Seventeen variants of a nanobody against a winged helix-turn-helix domain

The target in this talk was a winged helix-turn-helix domain-containing protein from Bacteroidota, a member of a fold family best known for binding DNA. The sequence we used may be only one domain of the full protein.

Target sequence: MREFIARVRVIFRRNEEKARYSSPQSAQIIIAGLEIDVDKRKVMLRGERIELSPREFELIVLLASNPCRSYSRKQLLSLVWGYDFEGYEHTVNTRINRLRGKIETDVSSPTFILTTWGIGYRFNEEL

The binder was a nanobody of 113 residues, a single antibody domain that usually meets its target through three loops, CDR1, CDR2 and CDR3.

Starting nanobody: QVQLQESGGGLVQPGGSLRLSCAASGTDANLPLLGWYRQAPGKERELVASINFDGNTKYAESVEGRFTISRDNVKNTLYLQMNSLKPEDTAMYYCRDLVSNSWGQGTQVTVSS

Predicted starting complex, target first:
Amino acid sequence: MREFIARVRVIFRRNEEKARYSSPQSAQIIIAGLEIDVDKRKVMLRGERIELSPREFELIVLLASNPCRSYSRKQLLSLVWGYDFEGYEHTVNTRINRLRGKIETDVSSPTFILTTWGIGYRFNEEL
Amino acid sequence: QVQLQESGGGLVQPGGSLRLSCAASGTDANLPLLGWYRQAPGKERELVASINFDGNTKYAESVEGRFTISRDNVKNTLYLQMNSLKPEDTAMYYCRDLVSNSWGQGTQVTVSS
């Protein structure tokens, strides 16, 4: 849709046309510079595309969609991997560590994906 | 893997109401983020409404005030109450688990006199 019209007029026309002709809102979660496009399965962080594996994407959508909730490793196995067998919880830790490596500025001091001591993981509700 | 089955579609006159249901199976866990999508002929699927585990909802502007998404976590079922239906609401309606990207088969809603 970008025409060769001046940026200000194009932005105003896009907003008006979006209101009259656009599809309903897509499924998006936007918080603290993190933009999760659930429909396109894409993540941007402060304007930069972040490449996530399917499991990493499912984890961040799950956590970010319910920031007030802590999830145990067993719950995350069931919800993301479909497992309910004991002994596979290390898979969750490994995947969380990889996800933190991609989105946290300092993995030793995470701000998006927090550990809830004795329980599991949560998305930071204070962002 | 999560399996989703929609029901409740049909033919209704303008101004009428329908209630869609989506039964989820293949997991005992309550799904974290569920949504209804619709696809009219020749168009892309578009989000109608979503609901998270805590019951927080989001609606497309075109349906806000007319449609209500809800969930029953005991029955693991998602609902869409559609009131004041318009011909523009005619579409195939799909249930989706937005985390796993699982879709139902769809249920047709037709609003016509």

Residues were numbered straight along each chain, not by an antibody scheme. Structures and binding outcomes alike were computed, and no experiment stood behind any of them.

The site was a mixed surface. Glu58, Val61, Leu62 and Ser65 came from target helices, as did Leu79. Ile29 and Arg41 lay in strands, and loops supplied Ala27, Val38, Asp39, Asn66 and Arg69. So there were greasy patches, polar backbone and charges of both signs. In the starting model, CDR1 and CDR3 of the nanobody covered much of the greasy part, while Asp54 in CDR2 formed a salt bridge with target Arg69, and Arg96 in CDR3 formed one with target Asp39. That design was our first reference. A variant replaced it only if it was predicted to bind better.

We began in CDR3 with Leu98Phe. Leu98 sat against target Val38, and its backbone hydrogen-bonded to target Arg41. The Leu98Phe variant showed much reduced predicted binding to the target, and the reference stayed. The model settled on no reliable placement, so there were no new contacts to read. Phenylalanine is bulkier than leucine, and the space beside Val38 may not have suited it.

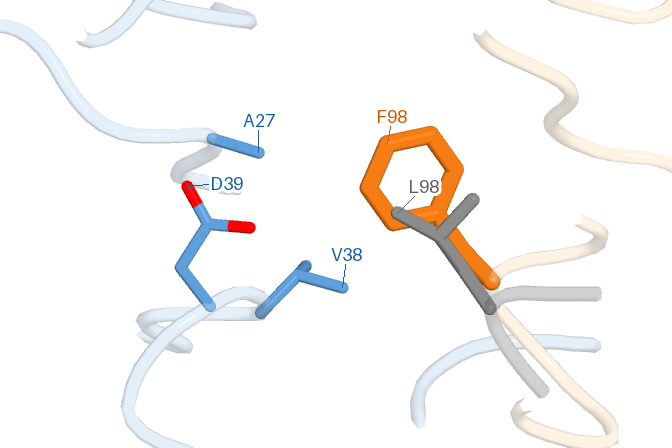
Leu98Phe, with the old side chain in gray, the new one in orange, and target residues Ala27, Val38 and Asp39 in blue. The close-ups each come from a single predicted structure, whose polar contacts are dashed; only those that persist from model to model count as bonds in the text.

The next variant carried two mutations, Pro32Phe in CDR1 and Leu98Val in CDR3. Pro32 touched target Leu62, and its backbone hydrogen-bonded to target Asn66. Leu98 had the contacts just described. Set against the reference, the double variant was predicted to be far worse, and it was dropped. Again no dependable pose emerged. Phenylalanine adds bulk and valine removes some, but the pair could not tell us which change mattered.

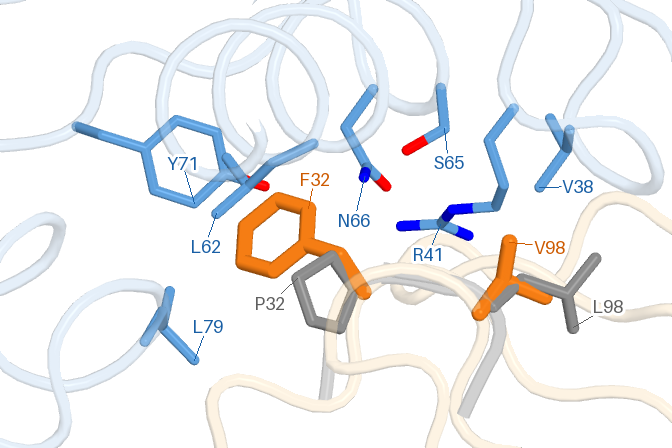
Pro32Phe and Leu98Val, laid onto the earlier design's pose, with target residues including Val38, Arg41, Leu62 and Asn66.

Then came Ala29Leu in CDR1 with Asn52Lys in CDR2. Ala29 was a small contact on target Leu79. The Asn52 side chain hydrogen-bonded to the backbone of target Ser65. The Ala29Leu, Asn52Lys variant was another drop, predicted to bind the target much worse. Its placement was too uncertain to interpret. Lysine brings length and a positive charge where a neutral amide had been, which may have hurt, but the leucine could equally have been to blame.

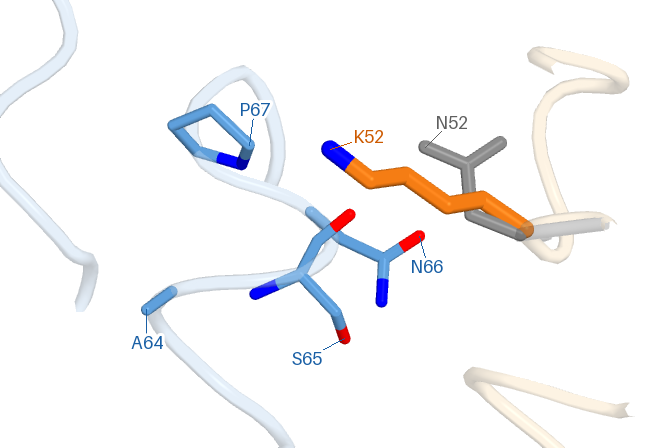
Asn52Lys, laid onto the earlier design's pose, with target residues Ala64, Ser65, Asn66 and Pro67.

Ser100Thr was a small change in CDR3, adding one methyl group. Ser100 had only grazed target Glu58. The Ser100Thr variant showed improved predicted binding to the target and became the new reference. Thr100 still made only light contact with Glu58, and now also with Leu79. The extra methyl may have helped by meeting that greasy leucine, though such faint contacts explain little.

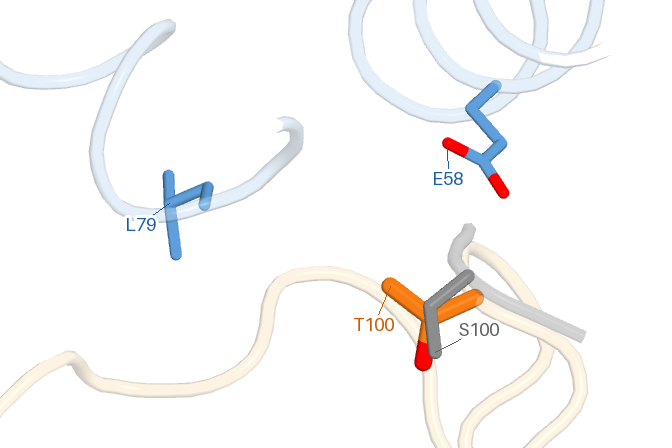
Ser100Thr, with target residues Glu58 and Leu79.

Back in CDR1, we looked at Leu33Met. Leu33 rested on target Ser65, near the middle of the site. Compared with the reference, the Leu33Met variant was predicted to be much worse, so the reference held. Met33 still rested on Ser65, so the listed contact did not explain the loss. One possible reason is that methionine is more flexible than leucine and gives up more freedom when it is held in place.

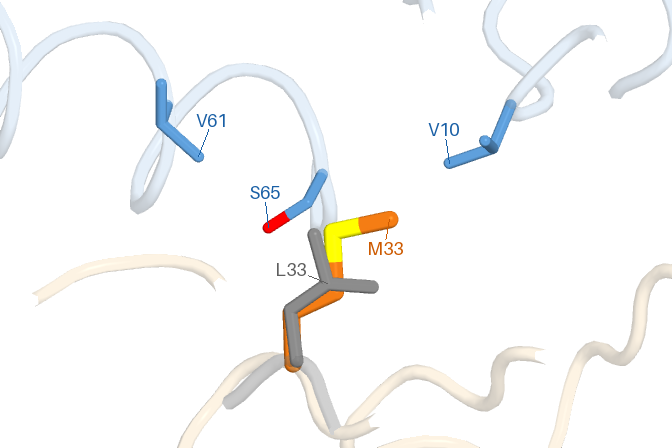
Leu33Met, with target residues Val10, Val61 and Ser65.

In CDR2, Asp54Ile replaced an acidic side chain with a greasy one. Asp54 had formed the salt bridge with target Arg69. The Asp54Ile variant was a clear drop, predicted to bind the target far worse. The model gave no trustworthy pose. Isoleucine cannot pair with a positive charge, so the loss of the salt bridge was the likely cause.

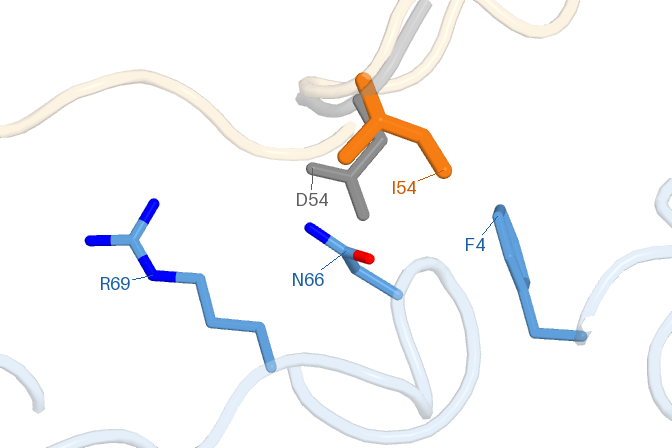
Asp54Ile, with target residues Phe4, Asn66 and Arg69.

Tyr59Thr trimmed a large aromatic side chain at the edge of CDR2. Tyr59 had made only glancing contact with target Phe12. The Tyr59Thr variant showed essentially unchanged predicted binding to the target, and the reference was kept. Thr59 brushed the same phenylalanine. The ring had probably contributed little there, so losing it cost little.

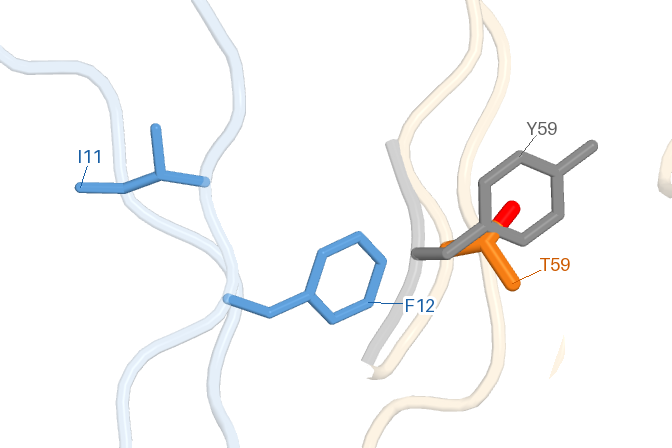
Tyr59Thr, with target residues Ile11 and Phe12.

We returned to position 54 with Asp54Asn, which keeps nearly the same size and shape but removes the negative charge. The residue being replaced still held the salt bridge with target Arg69. Against the reference, the Asp54Asn variant was predicted to be far worse, and it was not carried forward. Asn54 made only slight contact with target Asn66 and Cys68, and the bridge to Arg69 was gone. Since asparagine is so close to aspartate in size, the missing charge was the simplest explanation.

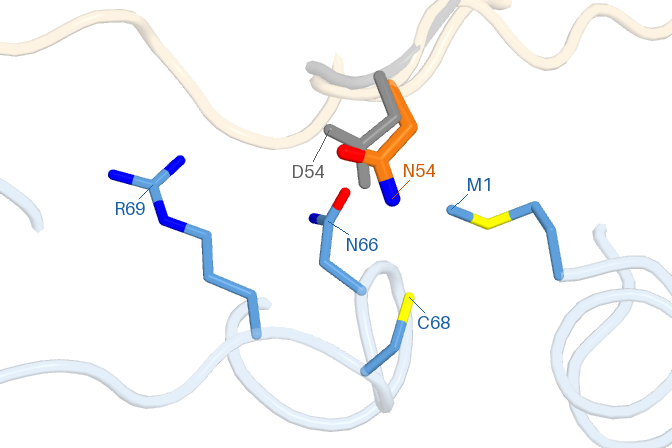
Asp54Asn, with target residues Met1, Asn66, Cys68 and Arg69.

Two CDR2 mutations then came together, Phe53Met and Asn56Gln. Phe53 lay against target Arg69, and its backbone hydrogen-bonded to target Asn66. Asn56 had no steady contact with the target. The Phe53Met, Asn56Gln variant was a keeper, predicted to bind the target better, and it became the reference. Met53 preserved both of the contacts Phe53 had made, while Gln56 now reached target Met1. Glutamine's longer side chain may have helped, but the two mutations were never separated.

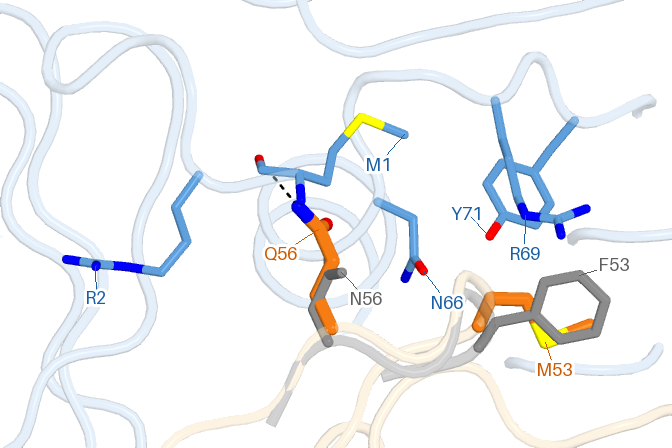
Phe53Met and Asn56Gln, with target residues Met1, Arg2, Asn66, Arg69 and Tyr71.

Leu33Tyr put an aromatic ring in the middle of CDR1. In the reference, Leu33 touched target Ser65. The Leu33Tyr variant showed improved predicted binding to the target and was carried forward as the reference. Tyr33 kept Ser65 and added Ile29 and Val61, while neighboring Pro32 picked up target Leu79. A broad ring with a polar hydroxyl probably suited this mix of greasy residues and a serine.

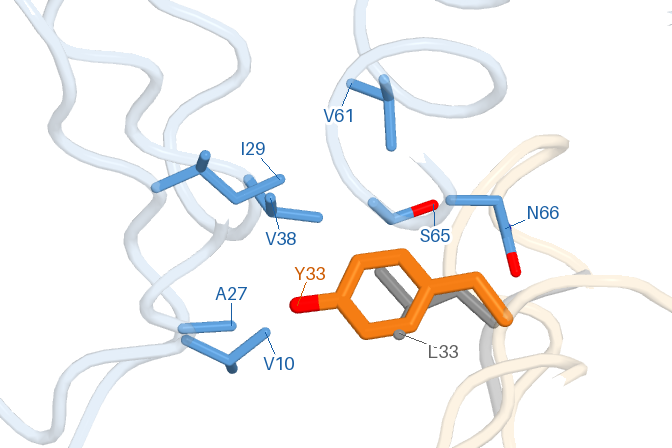
Leu33Tyr, with target residues including Ile29, Val38, Val61, Ser65 and Asn66.

Next, Lys58Phe in CDR2 was paired with Arg96Ser in CDR3. Lys58 had no steady target contact in this reference. Arg96 held the salt bridge with target Asp39, although it also sat close to Arg41, which has the same charge. Against the reference, the double variant was predicted to be far worse, and it was set aside. The pose shifted. Phe58 skimmed Gln25, Ser26 and Ala27, Ser96 held nothing steadily, and framework residues Leu47 and Ala60 lost contacts with the same target loop. Losing the charge pair with Asp39 was a likely contributor, but phenylalanine may have added to the harm.

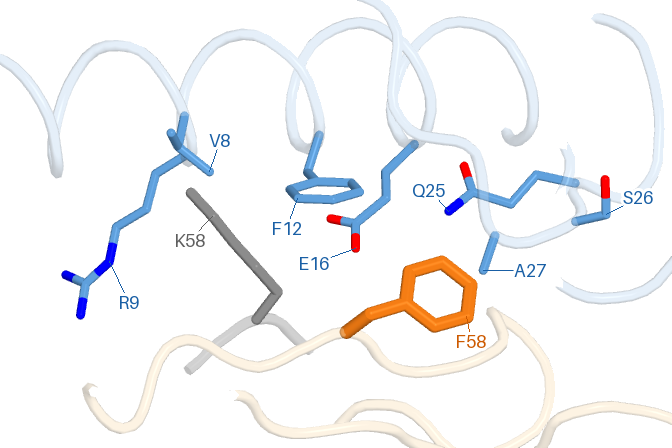
Lys58Phe, with target residues including Val8, Phe12, Gln25, Ser26 and Ala27.

Pro32Leu and Tyr33Trp changed two neighbors in CDR1. Pro32 touched target Leu62 and Leu79 and had its backbone hydrogen bond to Asn66, while Tyr33 covered Ile29, Val61 and Ser65. The Pro32Leu, Tyr33Trp variant was a drop, predicted to bind the target much worse. Trp33 touched more of the target than Tyr33 had, adding Ala27 and Val38, but Leu32 lost its steady contacts. The pose moved, and in CDR2 the hydrogen bonds from Asn52 and Met53 disappeared. The wider gain at position 33 apparently did not pay for those losses, and this pair alone could not say which mutation caused them.

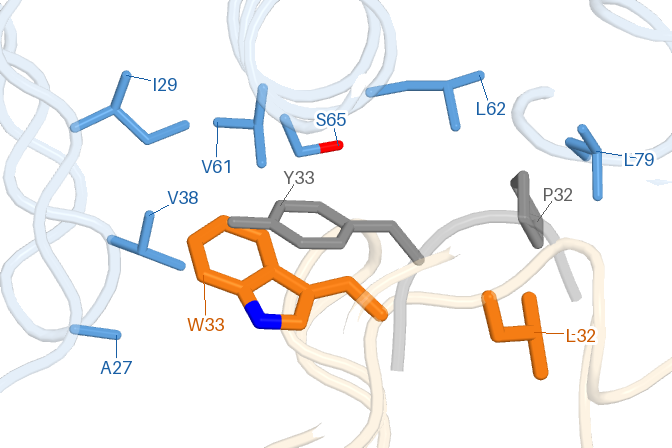
Tyr33Trp and Pro32Leu, with target residues including Ala27, Val38, Leu62, Ser65 and Leu79.

Tyr33Trp was then made alone, with Pro32 intact. Tyr33 had the same three contacts as before. The Tyr33Trp variant showed much reduced predicted binding to the target, so the tyrosine stayed. Trp33 kept all three contacts and added Val38, and Asp54 gained a hydrogen bond to Asn66. Yet the backbone hydrogen bonds from Pro32 and Met53 to Asn66 were lost. Tryptophan is larger than tyrosine, and its bulk may have pushed the loops away from their best fit.

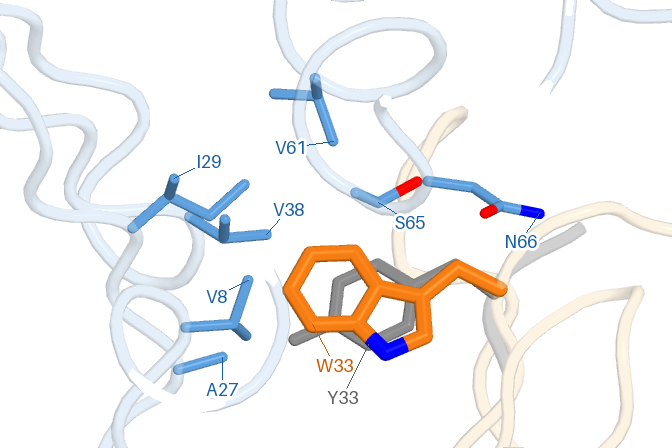
Tyr33Trp, with target residues including Ile29, Val38, Val61, Ser65 and Asn66.

At position 98 we then looked at Leu98Asp. In the current reference, Leu98 still covered target Val38, though its backbone hydrogen bond to Arg41 was no longer seen. Compared with the reference, the Leu98Asp variant was predicted to be far worse, and it was discarded. No pose could be relied on. A negative charge is a poor match for a greasy valine, which probably outweighed any attraction to nearby Arg41.

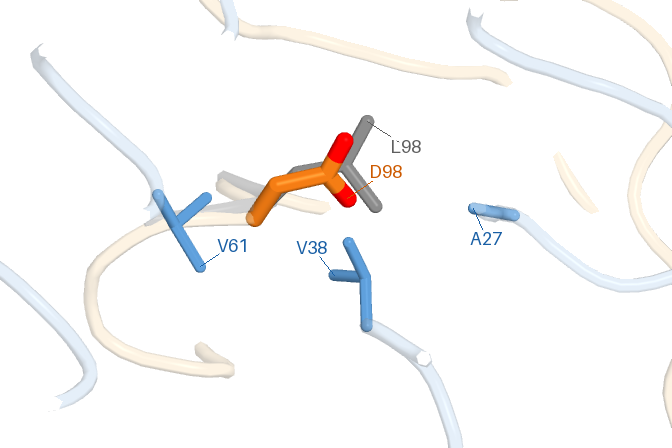
Leu98Asp, laid onto the earlier design's pose, with target residues Ala27, Val38 and Val61.

Leu98Phe came round again, this time on the improved background. Leu98's contact was the same one with Val38. The Leu98Phe variant was a drop here too, predicted to bind the target much worse. This time the pose was readable, and Phe98 touched both Ala27 and Val38. It made more contact on paper but was still expected to bind less well, which again suggests that the larger ring fitted poorly.

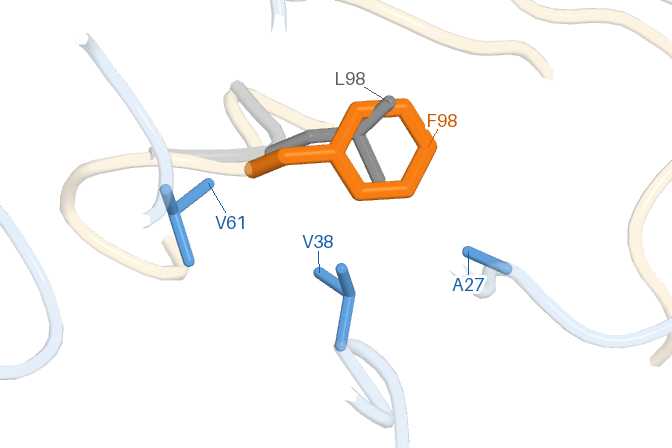
Leu98Phe on the later background, with target residues Ala27, Val38 and Val61.

Leu98Arg tested a long, positively charged side chain in the same place against Val38. The Leu98Arg variant showed much reduced predicted binding to the target, and leucine was retained. The model could not place it with confidence. Arginine's charge gains nothing from a greasy valine, and that mismatch was the likely problem.

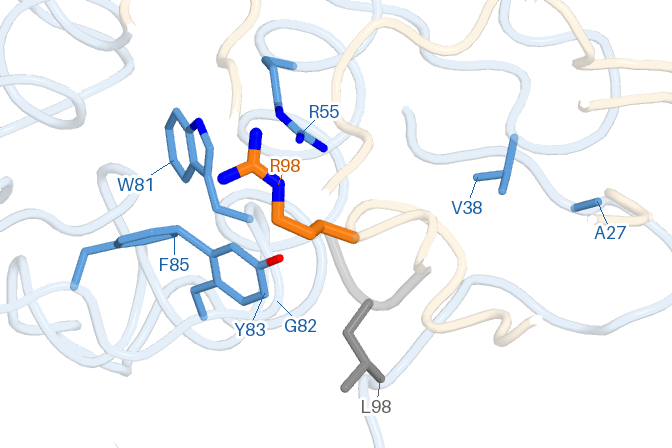
Leu98Arg, with target residues including Ala27, Val38, Trp81 and Tyr83.

Tyr33Met replaced the CDR1 ring with a flexible, unbranched chain. Tyr33 was still spread over Ile29, Val61 and Ser65. Against the reference, the Tyr33Met variant was predicted to be far worse, and the reference was unchanged. Met33 kept only Ser65. Without the ring, the contacts with Ile29 and Val61 were gone, which fits the loss.

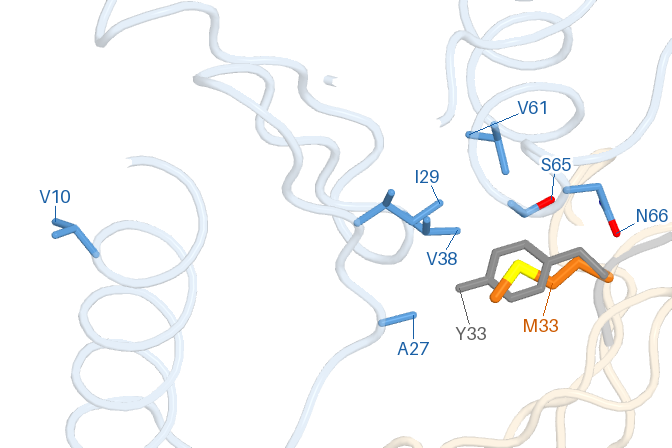
Tyr33Met, with target residues including Ile29, Val38, Val61 and Ser65.

That left the Leu33Tyr variant as the best design overall. It carried Leu33Tyr, Phe53Met, Asn56Gln and Ser100Thr, and it was predicted to bind far better than the starting nanobody, with a confidently modelled interface.

Final nanobody: QVQLQESGGGLVQPGGSLRLSCAASGTDANLPYLGWYRQAPGKERELVASINMDGQTKYAESVEGRFTISRDNVKNTLYLQMNSLKPEDTAMYYCRDLVTNSWGQGTQVTVSS

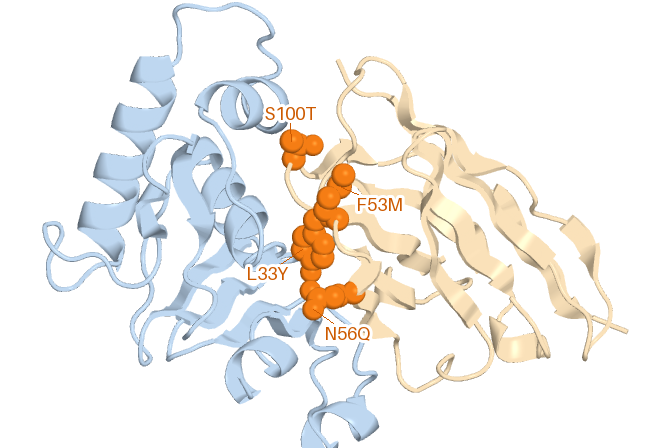
The whole final complex, with the target in pale blue, the binder in pale orange, and the side chains that differ from the start as orange spheres.

So what does this target want from a binder? The predictions favor an acid at position 54, facing target Arg69. Both isoleucine and the near-lookalike asparagine were predicted to cost a great deal. They favor tyrosine at 33, over Ile29, Val61 and Ser65. Leucine was workable, but methionine fell short in both backgrounds, and tryptophan touched more yet was expected to bind worse. At 98, beside Val38, they favor leucine. Phenylalanine, aspartate and arginine all lost heavily, while valine was seen only alongside another mutation.

Other lessons are softer. Keeping Arg96 opposite Asp39, Pro32 near Leu62 and Leu79, and Asn52 on the Ser65 backbone looks sensible, but changes there were only made in pairs. Threonine at 100 was favored on its own, and methionine at 53 with glutamine at 56 was favored as a pair. Position 59 seems tolerant, at least of threonine. Above all, the predictions advise against giving up the charge at 54, putting charge against Val38, or judging a bulkier side chain by its number of contacts alone.